Q: What is the target, and where does the binder sit?

A: It is an anti-sigma factor antagonist from Pseudomonadota, possibly a single domain of it. The site is a mostly helical patch of hydrophobic side chains bordered by basic ones.

Q: Here is the target sequence: MNIDVDRRDEAIVATVQAPRLDAAQASAFRTALLDVVKDGPTARLVLDLQAVKMIDSSGLGVLVSVLKSMGGRGSIAIAGASAAVQGVFKLTRLDRVFPLHDSVAAALAA

The starting design is this 78-residue minibinder: SSLNEELKELGKTFLKEMKEMEKAGKGKIPADPILVANAGYLIFENAKDVPDSIKKKFAEAIKEIISKLKKWAEELKQ

Predicted complex (target, then binder):
């Protein structure tokens, strides 16, 4: 899975270049994100989902798994998600765990 | 801890509400309740192994999930 990584002083910005985050993608998605966060003992991850059209329970499961691996100071914020993808987070109340932002800039300012 | 005890009690309530929904809407459960239920299961599968800061966020999310499941179960009974 192609994830473009921009490592900054305040956060890691990861841009997911896949249209779906579902069961077929879950193993590759988990492996790629764990690689992104492996170098920081604590990390603020901003996950840019602007290219993602769909996420399901498998994709959400990957996010929970990666958050768990990041330890007590780790966090994952969601940036640039479509209305449909934002709706999944809001419906499941996982927006309480993964804050939603309209852009990477908004997520970094938070 | 009291946070672990809270999550355990919320887990019991969540499972009770899932059982009520399955009774009320067997074979006719809409996609949204299923997605929300799956999020609930995901939280409880991981709740023991996360730091307290994340457990607090899980507890907040689960309380709202339970409320939605209760509302949907009531609607399915009509």
């Amino acid at each position: 899975m192609n994830i473009d990584v921009d490592r900054r002083d305040e956060a890691i910005v990861a841009t997911v270049q896949a249209p779906r985050l579902d069961a077929a993608q879950a193993s590759a998605f988990r492996t790629a994100l764990l690689d992104v966060v492996k170098d920081g003992p604590t990390a603020r991850l901003v996950l840019d989902l602007q290219a993602v059209k769909m996420i399901d329970s498998s994709g959400l499961g990957v996010l929970v798994s990666v958050l768990k691996s990041m330890g007590g100071r780790g966090s994952i914020a969601i940036a640039g998600a479509s209305a449909a993808v934002q709706g999944v987070f809001k419906l499941t109340r996982l927006d309480r765990v993964f804050p939603l932002h309209d852009s990477v800039a908004a997520a970094l300012a938070a | 801890s009291s946070l672990n005890e809270e999550l355990k009690e919320l887990g019991k309530t969540f499972l009770k509400e899932m059982k009520e929904m399955e009774k009320a809407g067997k074979g006719k459960i809409p996609a949204d309740p299923i997605l929300v239920a799956n999020a609930g299961y995901l939280i409880f599968e991981n709740a023991k192994d996360v730091p307290d800061s994340i457990k607090k966020k899980f507890a907040e999310a689960i309380k709202e999930i339970i409320s939605k499941l209760k509302k949907w179960a009531e609607e399915l009974k009509q």

How do they meet?

A: The binder's second helix lies against target S57, L60, G61, V64, K68, L91, T92 and L94. Its third helix reaches target L67, R93, R96 and V97. All structures and outcomes here are computed predictions, and none has been measured.

Q: The starting sequence is our working design. What does E64→I do? Binder E64 forms salt bridges with target R93 and R96.

A: The variant scores far below the working design. I64 still touches both arginines but cannot pair with their charges, which probably explains the drop. Binder E60 picks up a salt bridge to target R96, while binder K68 leaves target R93.

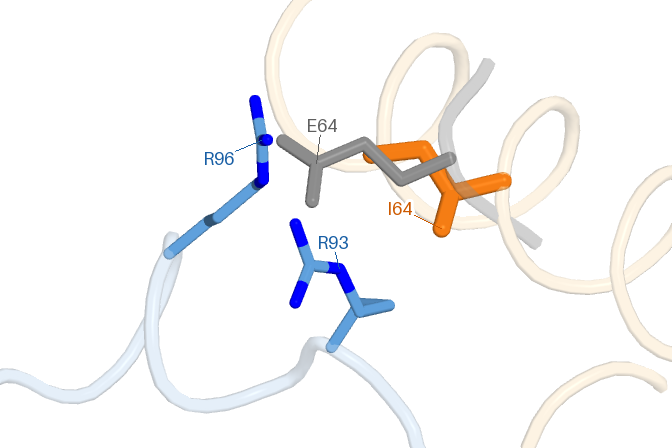
E64→I beside target R93 and R96, with the old side chain gray, the new one orange and target residues blue. These views use one predicted model apiece and draw its polar contacts as dashes; the text follows the consensus of the predictions, so the two can differ.

Q: And E60→A/A61→H? Binder E60 grazes target R96, and A61 rests against target R93 and R96.

A: The modelled interface deteriorates sharply, and no reliable pose emerges. Lost negative charge or crowding by histidine could be responsible, but the pair cannot be separated.

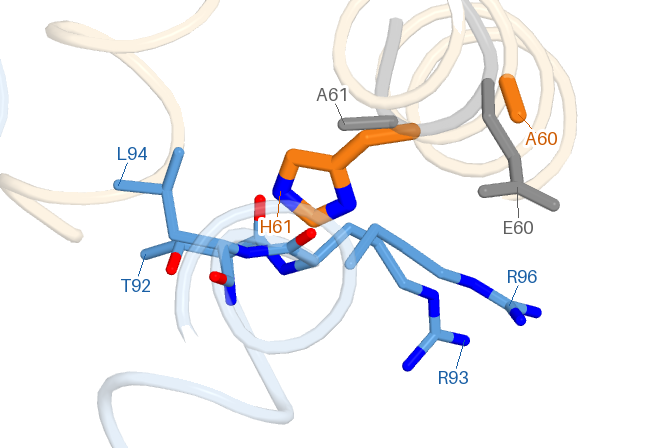
E60→A/A61→H laid onto the earlier pose, near target T92, R93, L94 and R96.

Q: Binder F58 lies against target V97. What about F58→H?

A: It is expected to hurt badly, and the binder's placement becomes uncertain. Histidine is smaller and more polar, probably a poor partner for a hydrophobic valine.

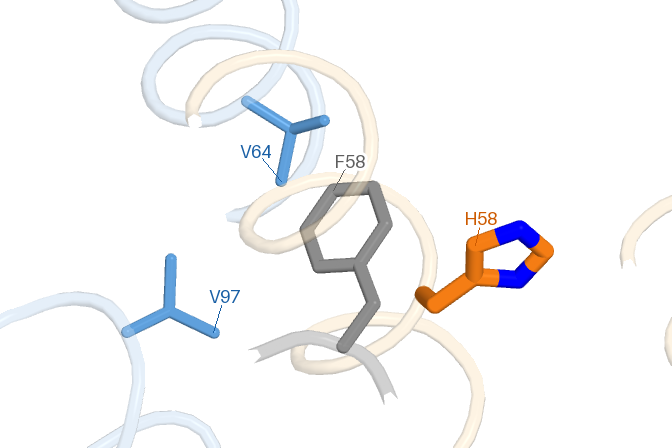
F58→H laid onto the earlier pose, with target V64 and V97.

Q: How does D32→S/A61→L fare? Binder D32 touches target L91, and A61 sits by target R93 and R96.

A: It scores far below the working design, with no dependable pose. Leucine may be too bulky for alanine's space, though the serine could also be at fault.

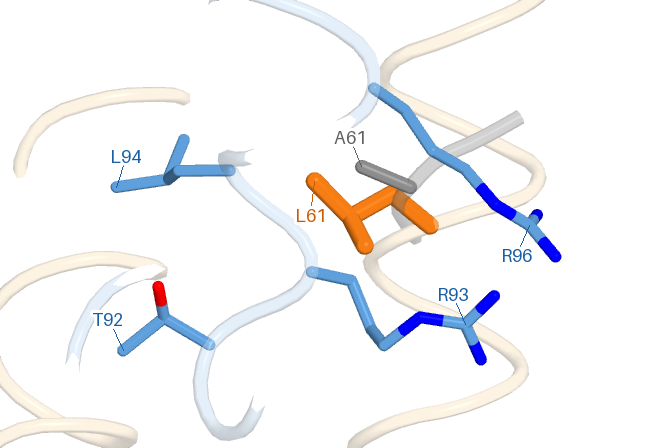
A61→L near target T92, R93, L94 and R96.

Q: What if binder E60, which only brushes target R96, changes alone, as E60→K?

A: The modelled interface deteriorates greatly. K60 finds no steady partner and the pose shifts: binder L42 leaves target L60 and V64, and binder N46 loses its hydrogen bond to target K68. A positive charge near the target's arginines may push the helix away.

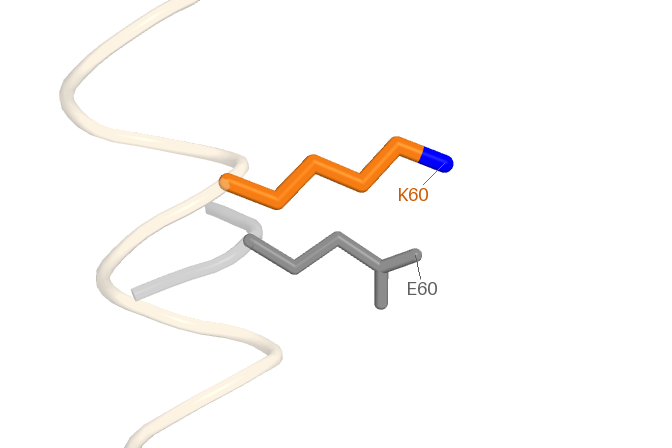
E60→K with the old binder laid onto the new pose, and no target residue close enough to be drawn.

Q: Take K57→E/E64→I. Binder K57 touches target V97, while E64 pairs with target R93 and R96.

A: Together they are expected to hurt a great deal. E57 forms a salt bridge with target R96, but I64 merely touches target R93, and binder P51 and K68 lose contacts. E64→I causes a large drop alone, so this says little about K57→E.

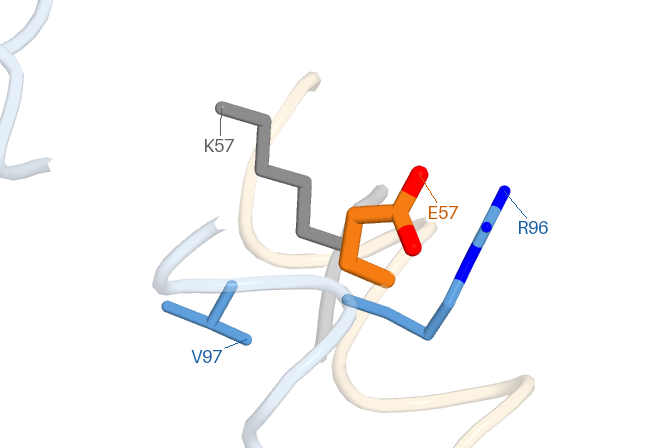
K57→E with target R96 and V97.

Q: What comes of D32→M/N46→W? Binder D32 touches target L91, and N46 lies on target V64 and hydrogen-bonds to target K68.

A: This variant scores far below the working design, and its docking is unresolved. Tryptophan may disrupt the small polar contact with the lysine, but methionine's share is unknown.

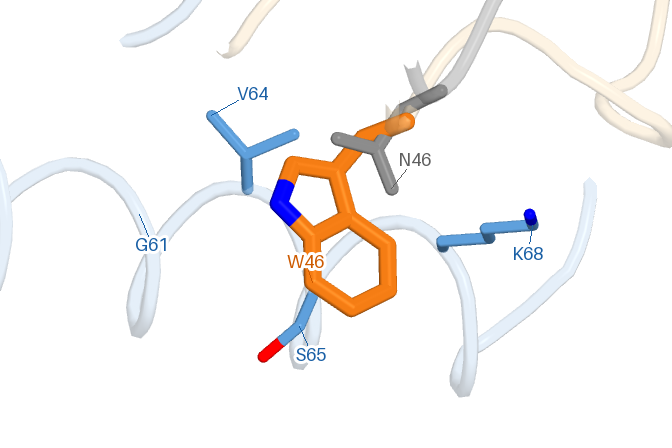
N46→W among target G61, V64, S65 and K68.

Q: And A39→E/L42→Q? Binder A39 meets target T92, and L42 covers target L60, G61 and V64.

A: The modelled interface deteriorates severely, leaving no trustworthy pose. Both mutations put polar groups against a largely hydrophobic surface, where shedding water is probably costly. Neither can be singled out.

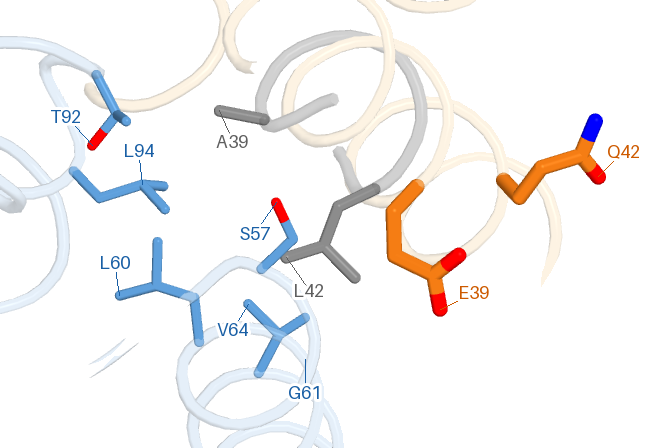
A39→E/L42→Q laid onto the earlier pose, near target L60, G61, V64 and T92.

Q: Binder N38 hydrogen-bonds to target S57. What does N38→L do?

A: It is expected to hurt greatly, and the binder has no convincing placement. Leucine is close in size but its side chain cannot hydrogen-bond, suggesting that the serine needs a polar partner.

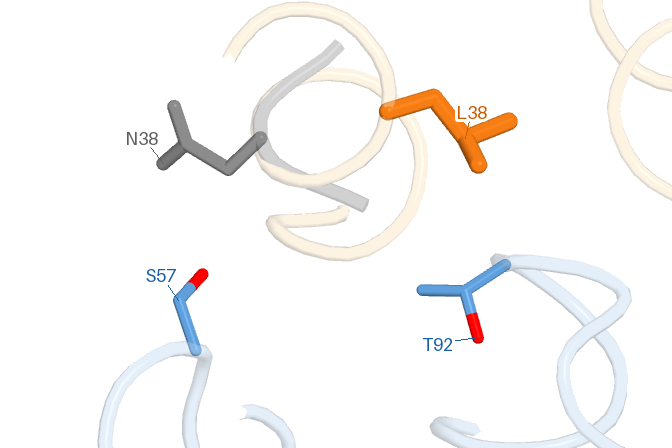
N38→L laid onto the earlier pose, with target S57 and T92.

Q: What about K63→E? Binder K63 has no steady contact with the target.

A: The variant scores far below the working design and yields no reliable pose. The contacts do not explain why.

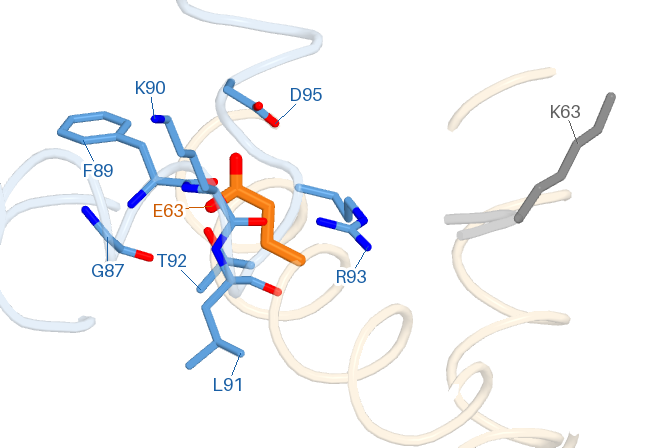
K63→E laid onto the earlier pose, with target residues including K90, R93 and D95.

Q: How about N46→R, at the binder residue that touches target V64 and hydrogen-bonds to target K68?

A: The modelled interface deteriorates drastically, and the pose is uncertain. Arginine may be repelled by the lysine, or simply be too large, as tryptophan may be here.

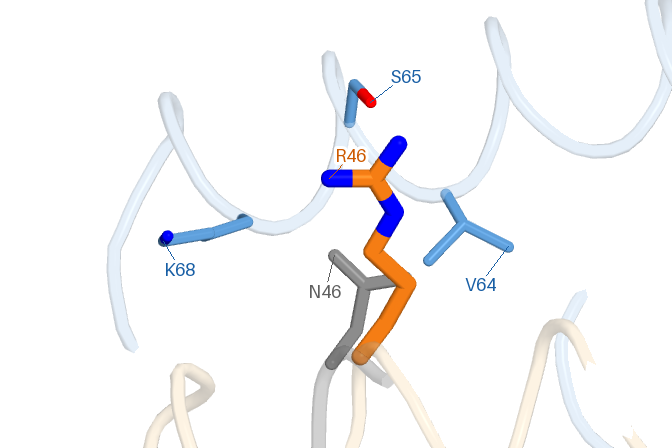
N46→R beside target V64, S65 and K68.

Q: Binder A39 sits against target T92. What happens with A39→R?

A: That is expected to hurt severely, with no well-defined complex. The spot probably has little room for a long, charged side chain, which would also fit the earlier variant containing glutamate there.

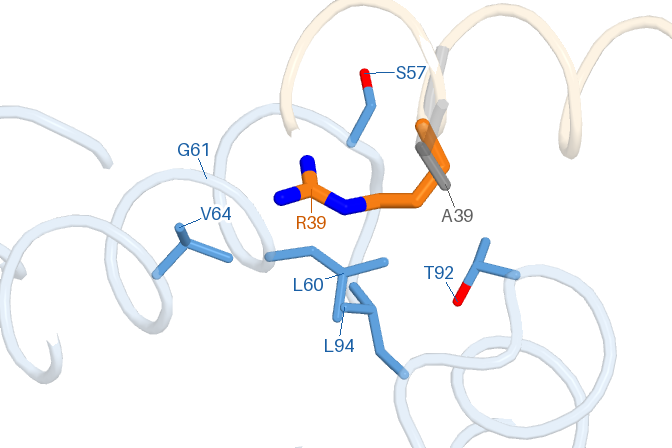
A39→R among target S57, L60, V64, T92 and L94.

Q: And F58→Y, on the binder ring that touches target V97?

A: It scores far below the working design, and the binder's position is unresolved. Tyrosine adds only a hydroxyl. Taken with histidine, this suggests that the pocket disfavors polar atoms on the ring.

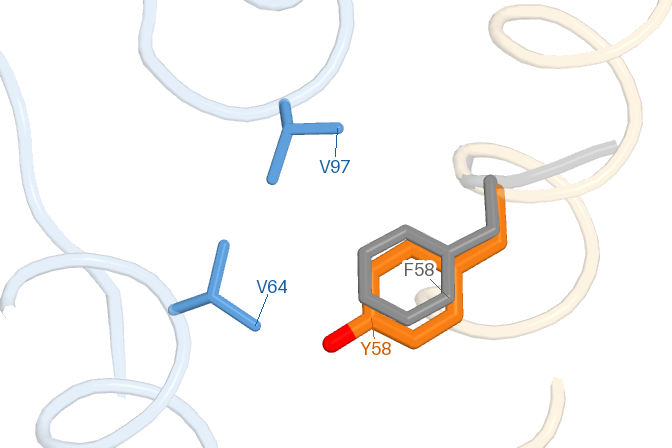
F58→Y laid onto the earlier pose, with target V64 and V97.

Q: Binder V50, in the loop after the second helix, touches target K68. What does V50→F do?

A: The modelled interface improves, and this becomes the working design. F50 reaches target V64 and L67 as well as K68, probably covering hydrophobic surface that valine is too short to reach. Binder N46 now also lies against target K68, binder D49 forms a salt bridge with it, and binder K57 touches target R96. Binder P51 loses target G71.

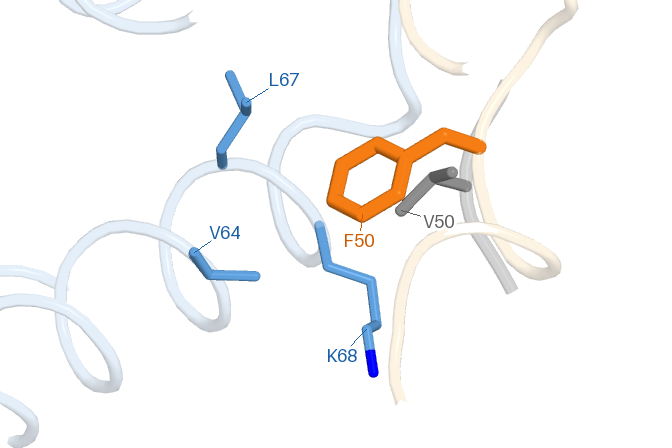
V50→F with target V64, L67 and K68.

Q: With F50 in place, what about L42→N? Binder L42 lies across target L60, G61 and V64.

A: The variant scores far below the working design. N42 keeps only target V64, although binder L35 gains target D56. The polar amide probably leaves this hydrophobic patch poorly covered, as glutamine may in the earlier pair.

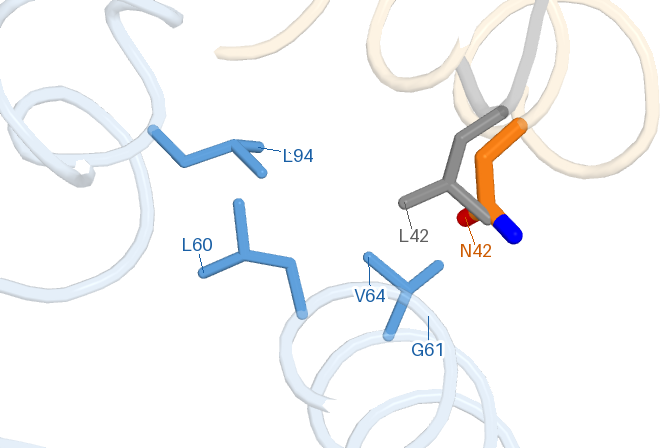
L42→N with target L60, G61, V64 and L94.

Q: How does M21→L/K57→E fare? Binder M21, in the first helix, has no steady target contact, and K57 touches target R96 and V97.

A: It is expected to help, and both mutations join the working design. E57 gives up target V97 but forms a salt bridge with R96, while binder K68 leaves target R93. L21 still has no steady partner. Turning like charges into an attractive pair is a plausible reason, but neither mutation is tested alone, and L21 could act through the binder's fold.

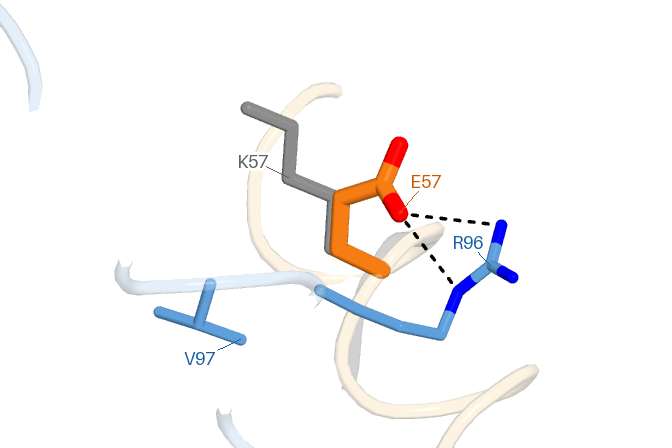
K57→E next to target R96 and V97.

Q: In this working design, binder A61 touches target R93. What of A61→Q?

A: The modelled interface deteriorates. Q61 hydrogen-bonds to the backbone of target T92 and touches R93 and L94. However, binder N38 loses its hydrogen bond to target S57, and binder N46 and E57 lose packing against target K68 and R96, respectively. The larger side chain may nudge the binder out of place, consistent with the histidine and leucine variants.

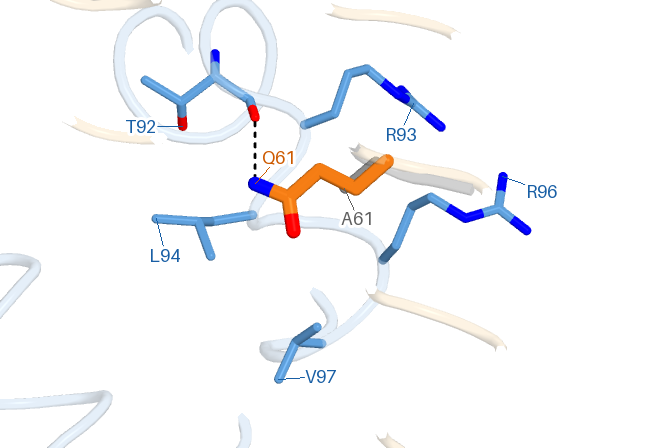
A61→Q among target T92, R93, L94, R96 and V97.

Q: And N38→D? Binder N38 rests against target S57 and hydrogen-bonds to it.

A: It scores about level with the working design, which keeps N38. D38 preserves both the packing and the hydrogen bond. Aspartate can accept a bond from serine, as asparagine can and leucine cannot, which probably explains the pattern.

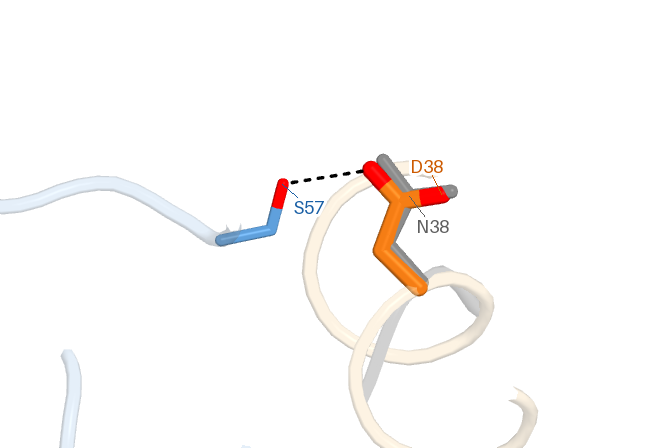
N38→D beside target S57.

Q: Binder D49 lies against target K68 and forms a salt bridge with it. What does D49→E do?

A: It is expected to hurt, so D49 stays. E49 still touches the lysine but loses the salt bridge, and binder N46 no longer packs against that lysine. With charge unchanged, the extra methylene probably misplaces the carboxylate.

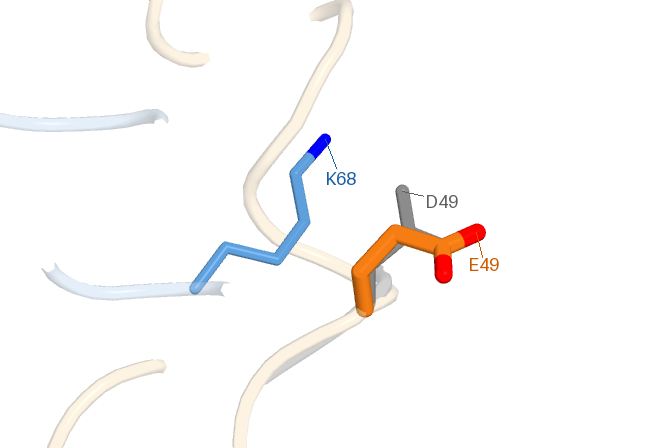
D49→E beside target K68.

Q: Which design comes out best overall?

A: The one carrying M21→L/V50→F/K57→E. It scores above the start, and its interface is predicted with confidence.

Its sequence is: SSLNEELKELGKTFLKEMKELEKAGKGKIPADPILVANAGYLIFENAKDFPDSIKKEFAEAIKEIISKLKKWAEELKQ

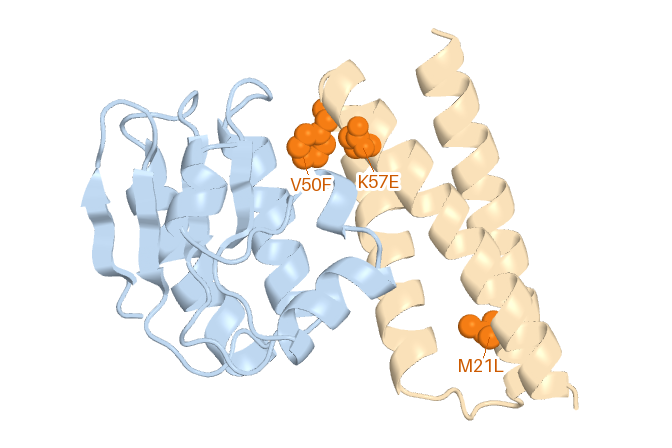
The whole final complex, with the target pale blue, the binder pale orange and side chains that differ from the start as orange spheres.

Q: So what does this target want from a binder?

A: The predictions favor a hydrophobic center: binder L42 over target L60, G61 and V64, binder F50 against target V64, L67 and K68, and binder F58 against target L94 and V97. Binder L35, V36, I43 and W72 add packing around target V88, L91, T92 and L94, though they are never varied. Small alanines are favored at binder positions 39 and 61.

Around that center, the predictions favor well-placed acidic and polar partners. Binder E64 pairs with target R93, and binder E57, whose benefit is not isolated, pairs with target R96. Binder D49 and N46 hold target K68, and either asparagine or aspartate at binder position 38 suits target S57.

They disfavor polar replacements at binder positions 42 and 58, bulk at 39 and 61, and positive charge at 46 and 60. Removing the acid at 64 or the hydrogen bond at 38, or lengthening the acid at 49, is also expected to hurt. So is K63→E, so a binder residue without a steady target contact is not necessarily free to change.